User: The target is an A-factor biosynthesis hotdog domain-containing protein from Actinomycetes, possibly just one domain of it.

Target sequence: MSASIAPSISALVSGAPTLAPMVVASPPAAPPRFTPAAPAAPGFVHHLVHRPNTPEGVVLGTAAPVTQEFAVSAVLPERHPLFNDGADAFHDLHSPAEALRRTALFVAHRYFRVPQERPAVFASTEVELTELEPWRRAAGPAHLTMDITLRPADVVNGVPRGLECESALSFEGVRCGTARARLVFLMPKVYQNHRERGRAASRSRPVEVEGAEPWPLRPEPKAVGRTDPRNLVLGTPAQNPAGELLVQVLADPANAVFAEAAGDHVPAVVLVEASRQTAFLLAGELHGFTVAGCVLSRWSARFQGFAEPDLPLWCRALAGPLGRAADGRPALPVTLVFFQGSRQVGSVETTVLQDC

Starting minibinder, 83 residues: MELTKEKDILIDANGEKYKVTILYLDGNEIAAIVEGKGMILVFAQKSGKERIEELGITQEDLAKVAKSRDRIIEFIQKKVDEL

The two are predicted to dock like this:
């Protein structure tokens, strides 16, 4: 008998209308800490309420929180160890995804009174290009701006159990994309129970890809859109006659981008990168896409659980029919599923766009 | 007008540490600077953004100086001093 699929986090947090499958993003290693707005005594004081300069963001006692808007500005340096390794033609989706993630985490605790002991889980995240040309890299640093709206969801006693994030992003002042996320904040006991069940399910026999045969060699970094071998996160794939890939996710623990934290689950950045690399690999292998000229025009993730760092993590990927974007560029949809044993951890739907 | 700052640390669920600097203008929060993983973010809630715009600073201006925390602070301080 195959192992049962572990229940999604939405099943564990019953009754919440905004709850979605669990996103592998944020088990607590330690709670976030923030000080009060005014200078404080040495040490850290967690604040669940009150900011002096935002009346619409102030939540006093059990008053209901309101939708809040944030402006974000960032520079993408000329050299980032991952975010622009091998991204000669276009910016990676990592930068706006990371900006959205940090904004949501910081804002939840500081402006929405989410207790710091509640792990933040990204149930879903989406990044989409709406205009291609501003995503094109130029010499020197790039300048990212985002307008982010955060809406509280599932509010109990003035504290949201979820946040819905919507944003529009610009490179060099030109609007060119959107990023969305849905977060759930778990009670510590709910988190612990979910992890325990997920760990047990992840020790089951791995899902097989029928008819898959191993490749003779692990892909070179350039085949997955990178140049630094420390950024390669794919093992040697196996592939069946339909073109479906099975590949192990192997993030180098010496790579600070992937393993800087002392957490007990696989960081989200590893899953984002594995999905990018696998999608580019498929586009190159199935249709001869020139990977150095590819970009992900849409990337949409849903996560059902945490990936355990001490158990094998697999990615199963299948390309849909080759098509064309509205501007005639070749476009390849790719569906990816991440799993440990027979337990699905998350899924990604993405589109690889070939620049012409 | 007086620009002051407060430092803190954000720790995410994996234990990743981000350096945080909260900026205040006349005691009111206007922005936060969050540094980590080779990225620096400057963000402001709506009221803080409006206050920054009153100084003549756009989001794009902030992005251009977001190379370091000190550059961001120096840029804002210069605009404050001009008024």
């Amino acid at each position: 008998m195959s192992a049962s699929i572990a229940p999604s986090i939405s099943a564990l947090v019953s009754g919440a209308p905004t709850l979605a499958p669990m996103v592998v993003a944020s088990p607590p290693a330690a709670p976030p800490r923030f000080t009060p707005a005014a200078p404080a005594a040495p040490g850290f004081v967690h604040h669940l309420v009150h900011r002096p300069n935002t009346p619409e963001g102030v939540v006093l006692g059990t008053a209901a929180p309101v939708t809040q808007e944030f402006a974000v500005s960032a520079v993408l340096p000329e050299r980032h160890p991952l975010f622009n390794d091998g991204a000669d033609a276009f910016h990676d989706l990592h930068s706006p995804a990371e900006a959205l993630r940090r904004t949501a985490l910081f804002v939840a605790h500081r402006y929405f009174r989410v207790p710091q002991e509640r792990p933040a889980v990204f149930a879903s995240t989406e990044v989409e290009l709406t205009e291609l040309e501003p995503w094109r890299r130029a010499a020197g640093p790039a300048h990212l701006t985002m307008d982010i709206t955060l809406r509280p969801a599932d509010v109990v006693n003035g504290v949201p159990r979820g946040l819905e994030c919507e944003s529009a992003l610009s490179f060099e002042g030109v609007r060119c994309g959107t990023a969305r996320a849905r977060l759930v904040f778990l009670m510590p006991k709910v988190y612990q129970n979910h992890r325990e069940r997920g760990r047990a399910a992840s020790r089951s026999r791995p899902v097989e890809v029928e008819g898959a045969e191993p490749w003779p060699l692990r892909p070179e970094p350039k085949a997955v859109g990178r140049t630094d071998p420390r950024n390669l996160v794919l093992g040697t794939p196996a592939q069946n006659p339909a073109g479906e890939l099975l590949v192990q996710v192997l993030a180098d623990p010496a790579n600070a981008v992937f393993a800087e934290a002392a957490g007990d689950h696989v960081p989200a950045v590893v899953l984002v990168e594995a999905s990018r690399q696998t999608a580019f690999l498929l586009a190159g292998e199935l249709h001869g896409f020139t990977v150095a000229g590819c970009v992900l025009s849409r990337w949409s993730a849903r996560f059902q659980g945490f990936a355990e760092p001490d158990l094998p993590l697999w990615c199963r990927a299948l390309a849909g029919p080759l098509g064309r974007a509205a501007d005639g560029r070749p476009a390849l949809p790719v569906t990816l599923v991440f799993f440990q044993g027979s337990r699905q951890v998350g899924s990604v739907e993405t589109t690889v766009l070939q620049d012409c | 007008m007086e620009l002051t700052k407060e430092k803190d640390i954000l720790i995410d669920a994996n234990g990743e540490k981000y350096k945080v600097t909260i900026l205040y203008l006349d005691g009111n929060e206007i922005a936060a600077i969050v540094e980590g993983k080779g990225m620096i973010l400057v963000f402001a809630q709506k009221s803080g953004k409006e206050r920054i715009e009153e100084l003549g600073i756009t989001q794009e201006d902030l992005a251009k100086v977001a190379k370091s925390r000190d550059r961001i602070i120096e840029f804002i301080q210069k605009k404050v001093d001009e008024l």

Where does the binder sit?

Advisor: Its fourth strand pairs with the target strand running from Glu69 to Ser73. Its sheet covers the target helix bearing Arg102 and Phe106, and its second helix lies against target His143. All structures and outcomes here are computed predictions, not experimental observations.

Each design is compared with the reference, the best so far. Changed residues are always the binder's, and the partners they touch are the target's.

User: What happens with D8N and E29H?

Advisor: Asp8 has no stable partner, while Glu29 forms a salt bridge with Arg110 and a hydrogen bond with Tyr111. The design ranks far worse. Asn8 meets His47, and His29 hydrogen-bonds to Asn53 and Arg110. Losing the charge pair is a plausible cause, though neither change is isolated.

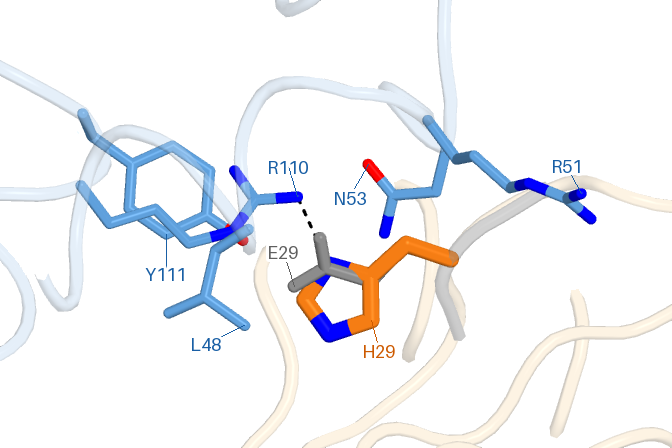
E29H near target Asn53, Arg110 and Tyr111, with the old side chain gray, the new one orange and target residues blue. In every panel, a dashed line is a polar contact in that particular model; the text follows the consensus of the predictions, so the two can differ.

User: And A63P?

Advisor: Ala63, in the second helix, rests against His143. The change is predicted to be deleterious. Pro63 touches Ser73 and His143, and the binder shifts, probably because proline strains the helix.

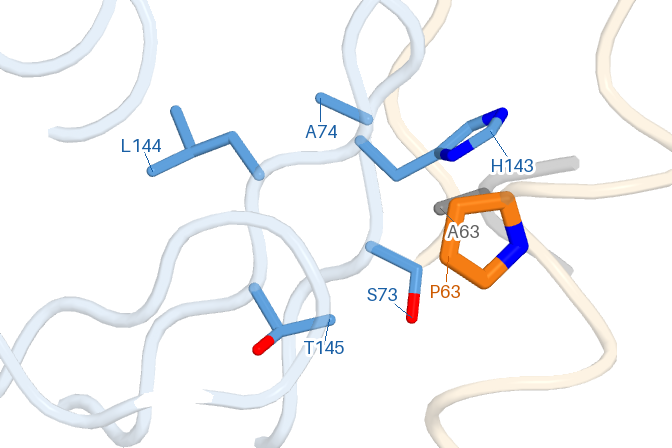
A63P beside target Ser73 and His143.

User: What about N14Y with Q45Y?

Advisor: Loop residue Asn14 hydrogen-bonds to Gly263 and His265; fourth-strand Gln45 bonds to Gln68 and touches Phe70. This pair underperforms in silico. Tyr14 reaches Pro119 and Phe306, and Tyr45 trades Gln68 for Tyr111. The added packing may not repay the original hydrogen bonds.

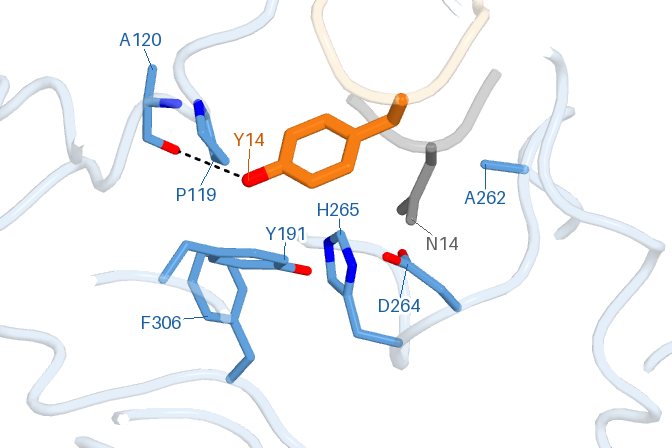
N14Y among target Pro119, His265 and Phe306.

User: How do L41R and Q59H fare?

Advisor: Fourth-strand Leu41 lies against Val72, Ala99 and Arg102, and second-helix Gln59 bonds to the backbones of Val72 and Met146. The design ranks worse. The binder shifts, Arg41 sits near the like-charged Arg102, and His59 lacks both those bonds. Either could hurt.

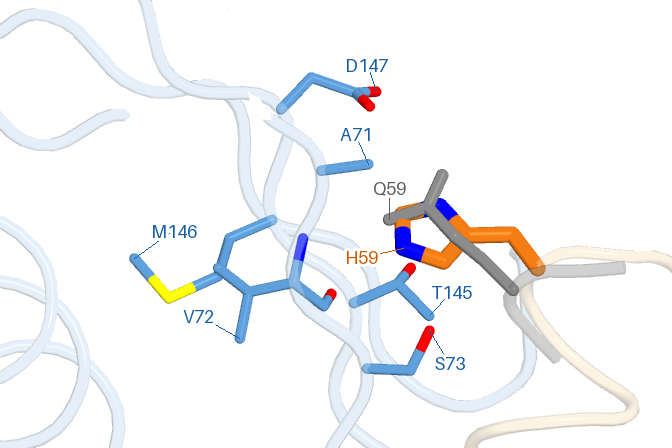
Q59H near target Val72, Thr145 and Met146.

User: And K7I with K67D?

Advisor: First-strand Lys7 has no lasting contact, and loop residue Lys67 grazes Val75. The pair is predicted to be beneficial, and this design becomes the reference. Ile7 brushes Leu48 and Asp67 settles against Val75. Closer packing may help, but the credit cannot be divided.

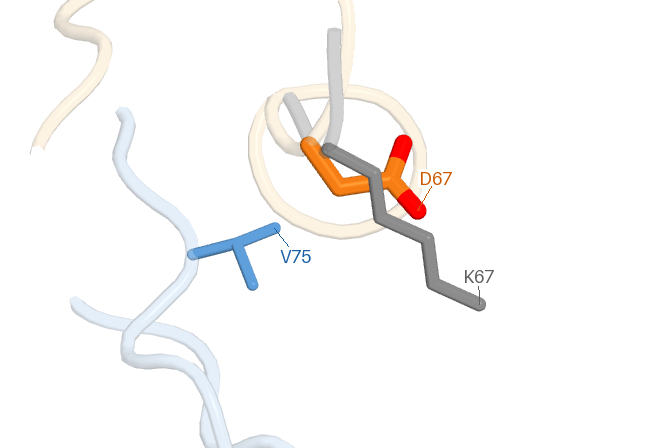
K67D beside target Val75.

User: What do I9Q and E60L do?

Advisor: First-strand Ile9 has no regular partner, and second-helix Glu60 touches Gly173. This design outperforms the reference in silico, so both changes carry forward. Gln9 skims Val45, while Leu60 lies against His143 and Glu172. The contacts leave open which change matters.

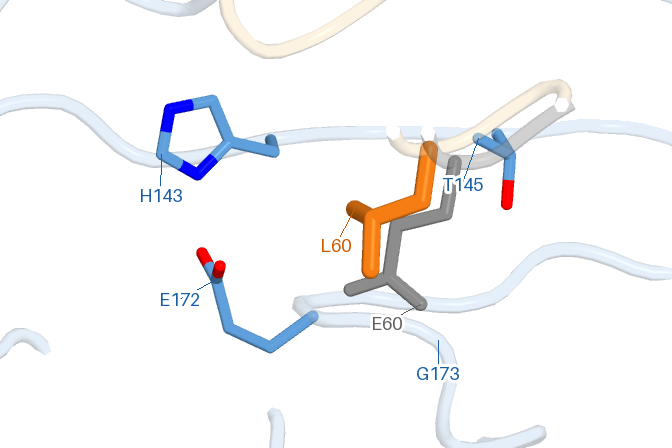
E60L near target His143, Glu172 and Gly173.

User: What about E35S with A63E?

Advisor: Third-strand Glu35 just reaches Arg102, and Ala63 sits against Ser73 and His143. The design ranks far worse. Ser35 has no stable contact, Glu63 stays on His143, and binder Gln59 loses its bond to Val72. The larger glutamate may crowd this helix face.

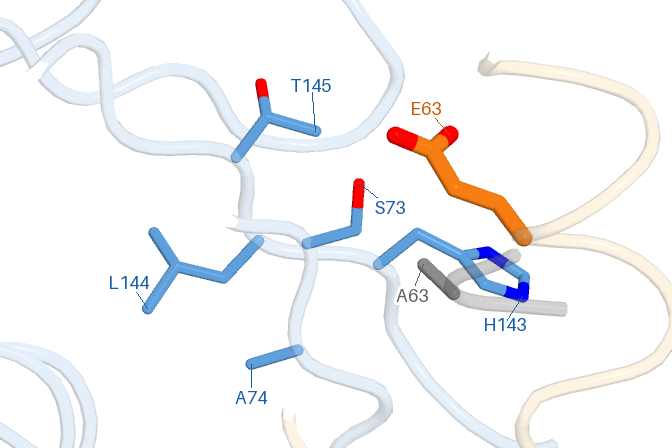
A63E beside target Ser73 and His143.

User: And Q45N with K49R?

Advisor: Gln45 contacts Gln68, Phe70 and Tyr111; Lys49, in the first helix, touches Ala71. The pair is predicted to be neutral, so the reference stands. Asn45 keeps only Phe70, while Arg49 adds a salt bridge to Asp147, perhaps offsetting the loss.

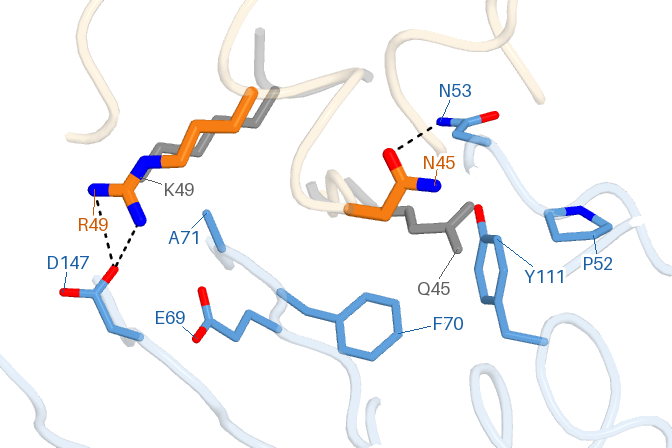
Q45N and K49R near target Phe70, Ala71 and Asp147.

User: How does E6Q compare?

Advisor: Glu6, in the first strand, lacks a consistent partner. The design ranks about the same and is not kept. Gln6 only grazes Ala37, suggesting a peripheral position.

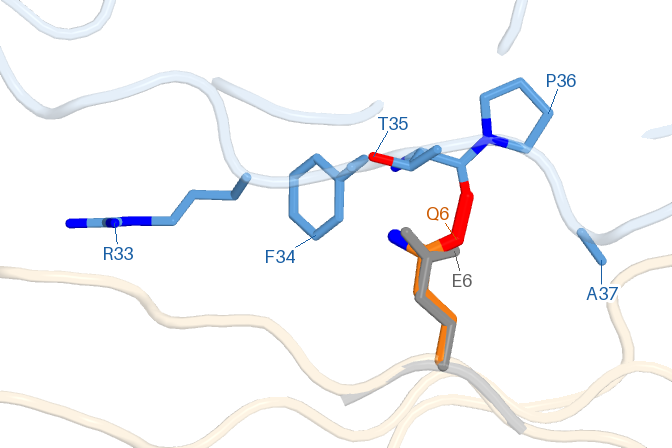
E6Q near target Pro36 and Ala37, with the old binder laid onto the new pose.

User: And V42I?

Advisor: Fourth-strand Val42 pairs with Ser73, backbone to backbone. The change is predicted to be neutral and is left behind. Ile42 makes the same bond, which presumably either strand-favoring side chain supports.

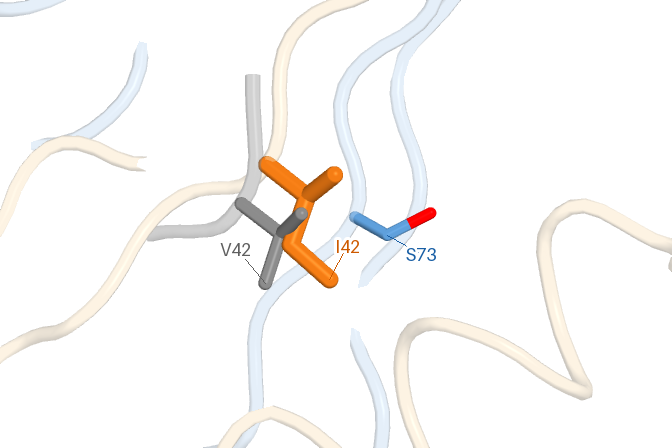
V42I beside target Ser73.

User: What happens with L10V and K46N?

Advisor: First-strand Leu10 leans on Phe106, and first-helix Lys46 holds Glu69 through a backbone bond and a salt bridge. The design underperforms in silico. Val10 touches Val49 instead, and Asn46 scarcely reaches Glu69. Either loss could be responsible.

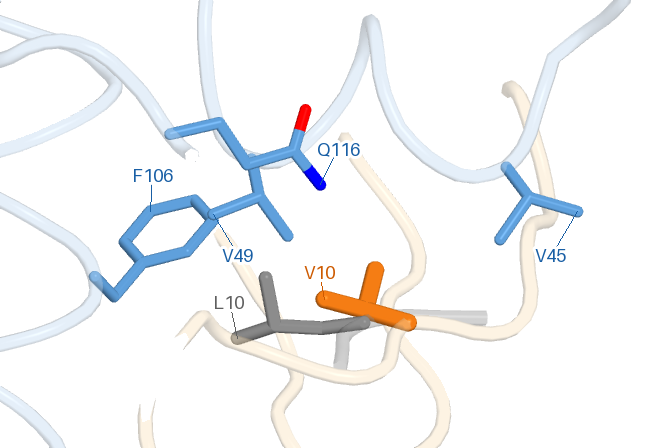
L10V near target Val49 and Phe106.

User: What about G38Q with K64F?

Advisor: Loop residue Gly38 lightly touches Pro77, His80 and Glu260; second-helix Lys64 rests on His143. The ranking hardly moves, and the reference stays. Gln38 bonds to His80 and meets Phe83, while Phe64 keeps His143. Binder Gly36 loses its bond to Arg102, possibly cancelling the gain.

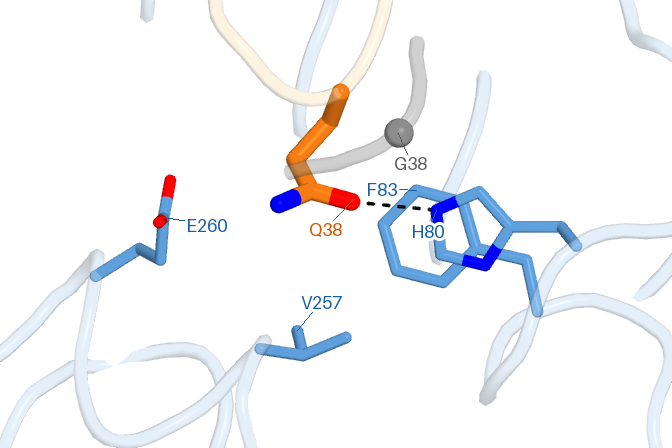
G38Q near target His80 and Phe83.

User: And F43I?

Advisor: Fourth-strand Phe43 sits among Phe70, Thr103, Phe106, Val107 and Tyr111. This design ranks better and becomes the reference. Ile43 contacts Phe70, Val72, Thr103 and Phe106. A smaller, branched hydrophobic side chain probably fits more comfortably between the target's strand and helix.

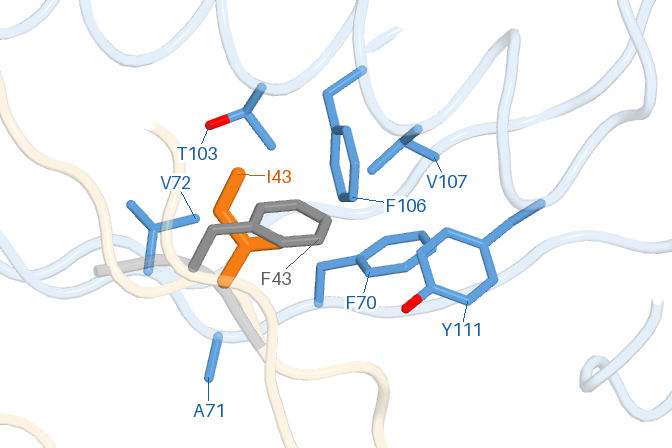
F43I among target Phe70, Val72, Thr103 and Phe106.

User: What does L60E do?

Advisor: Leu60 touches His143 and Glu172. Restoring glutamate is predicted to be neutral, so leucine stays. Glu60 returns to Gly173 and the binder shifts. Leucine's packing seems dispensable here, which cautions against crediting it for the earlier gain.

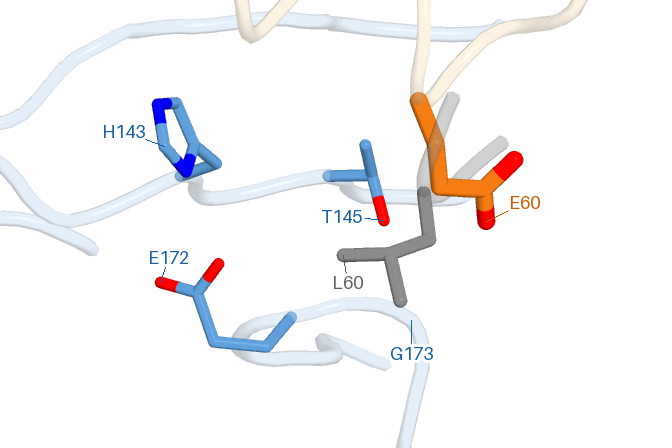
L60E near target His143, Glu172 and Gly173.

User: How about A13W with E29N?

Advisor: Loop residue Ala13 bonds to the Gln116 backbone and nestles against Glu117, Arg118 and Pro119; Glu29 holds Arg110 and Tyr111. The pair is predicted to be strongly deleterious. The binder cannot be placed reliably, so its contacts are unknown. Tryptophan's bulk and the lost charge are both suspects.

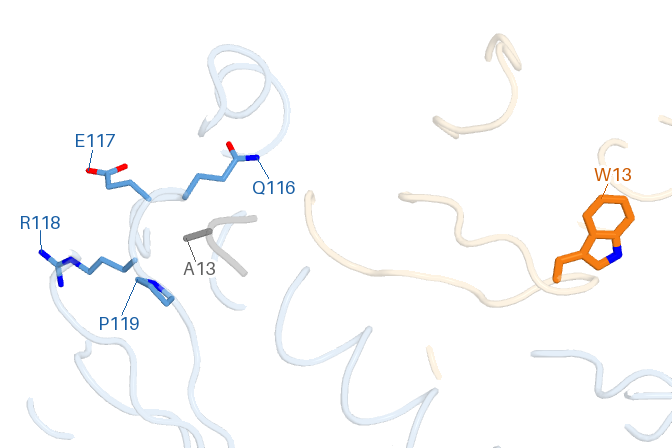
A13W laid onto the earlier design's pose, beside target Gln116 to Pro119.

User: And D12K with Q45E?

Advisor: First-strand Asp12 now only brushes Leu105, His109 and Gln116, while Gln45 contacts Gln68, Phe70 and Tyr111. The design ranks about level with the reference, which stays. Lys12 remains marginal, and Glu45 keeps its aromatic neighbors without the Gln68 bond, suggesting that bond matters little.

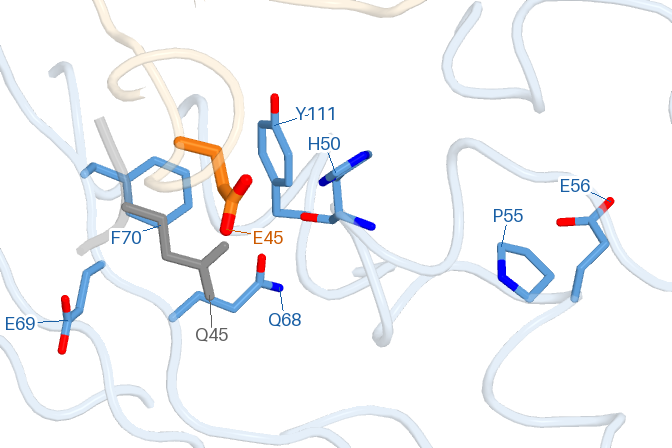
Q45E near target Gln68, Phe70 and Tyr111.

User: What about A13L with K37W?

Advisor: Ala13 lies along the loop from Gln116 to Pro119, and loop residue Lys37 contacts Arg102, Glu260 and Ala261. The design underperforms severely in silico. No trustworthy placement emerges to explain why, though larger side chains may not fit at one or both loops.

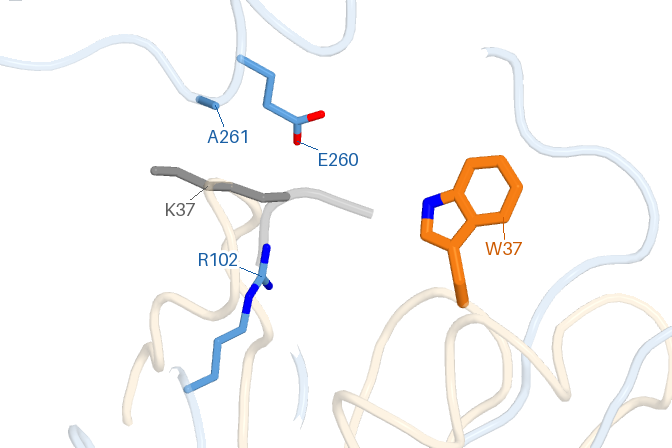
K37W laid onto the earlier design's pose, near target Arg102, Glu260 and Ala261.

User: Which design ranks highest overall?

Advisor: The one carrying K7I, I9Q, F43I, E60L and K67D. It ranks far better than the start, and its interface is predicted with confidence.

Its sequence: MELTKEIDQLIDANGEKYKVTILYLDGNEIAAIVEGKGMILVIAQKSGKERIEELGITQLDLAKVADSRDRIIEFIQKKVDEL

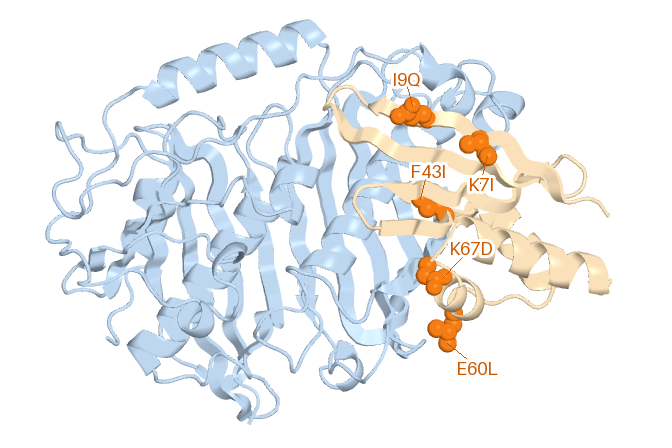
The final complex, with the target pale blue, the binder pale orange and side chains that differ from the start as orange spheres.

User: What does this target want from a binder?

Advisor: The predictions favor backbone pairing from binder positions 42, 44 and 46 to target Ser73, Ala71 and Glu69, beside a hydrophobic face. Binder Leu10, Val20, Ala32 and Val34 cover target Phe106, while binder Leu41 and Ile43 lie between the target's strand and helix. Isoleucine over phenylalanine at 43 is the only gain traced to a single change.

Around that core, they favor an acidic binder residue 29 facing target Arg110, glutamine at 59 bonding to target backbone, and small side chains at 13 and 63, though most of this evidence comes from paired changes. Binder positions 6, 42 and 60 tolerate the alternatives tried. The predictions argue against proline at 63 and, less directly, against glutamate there, a positive charge at 41 beside target Arg102, and bulky replacements at 13 or 37.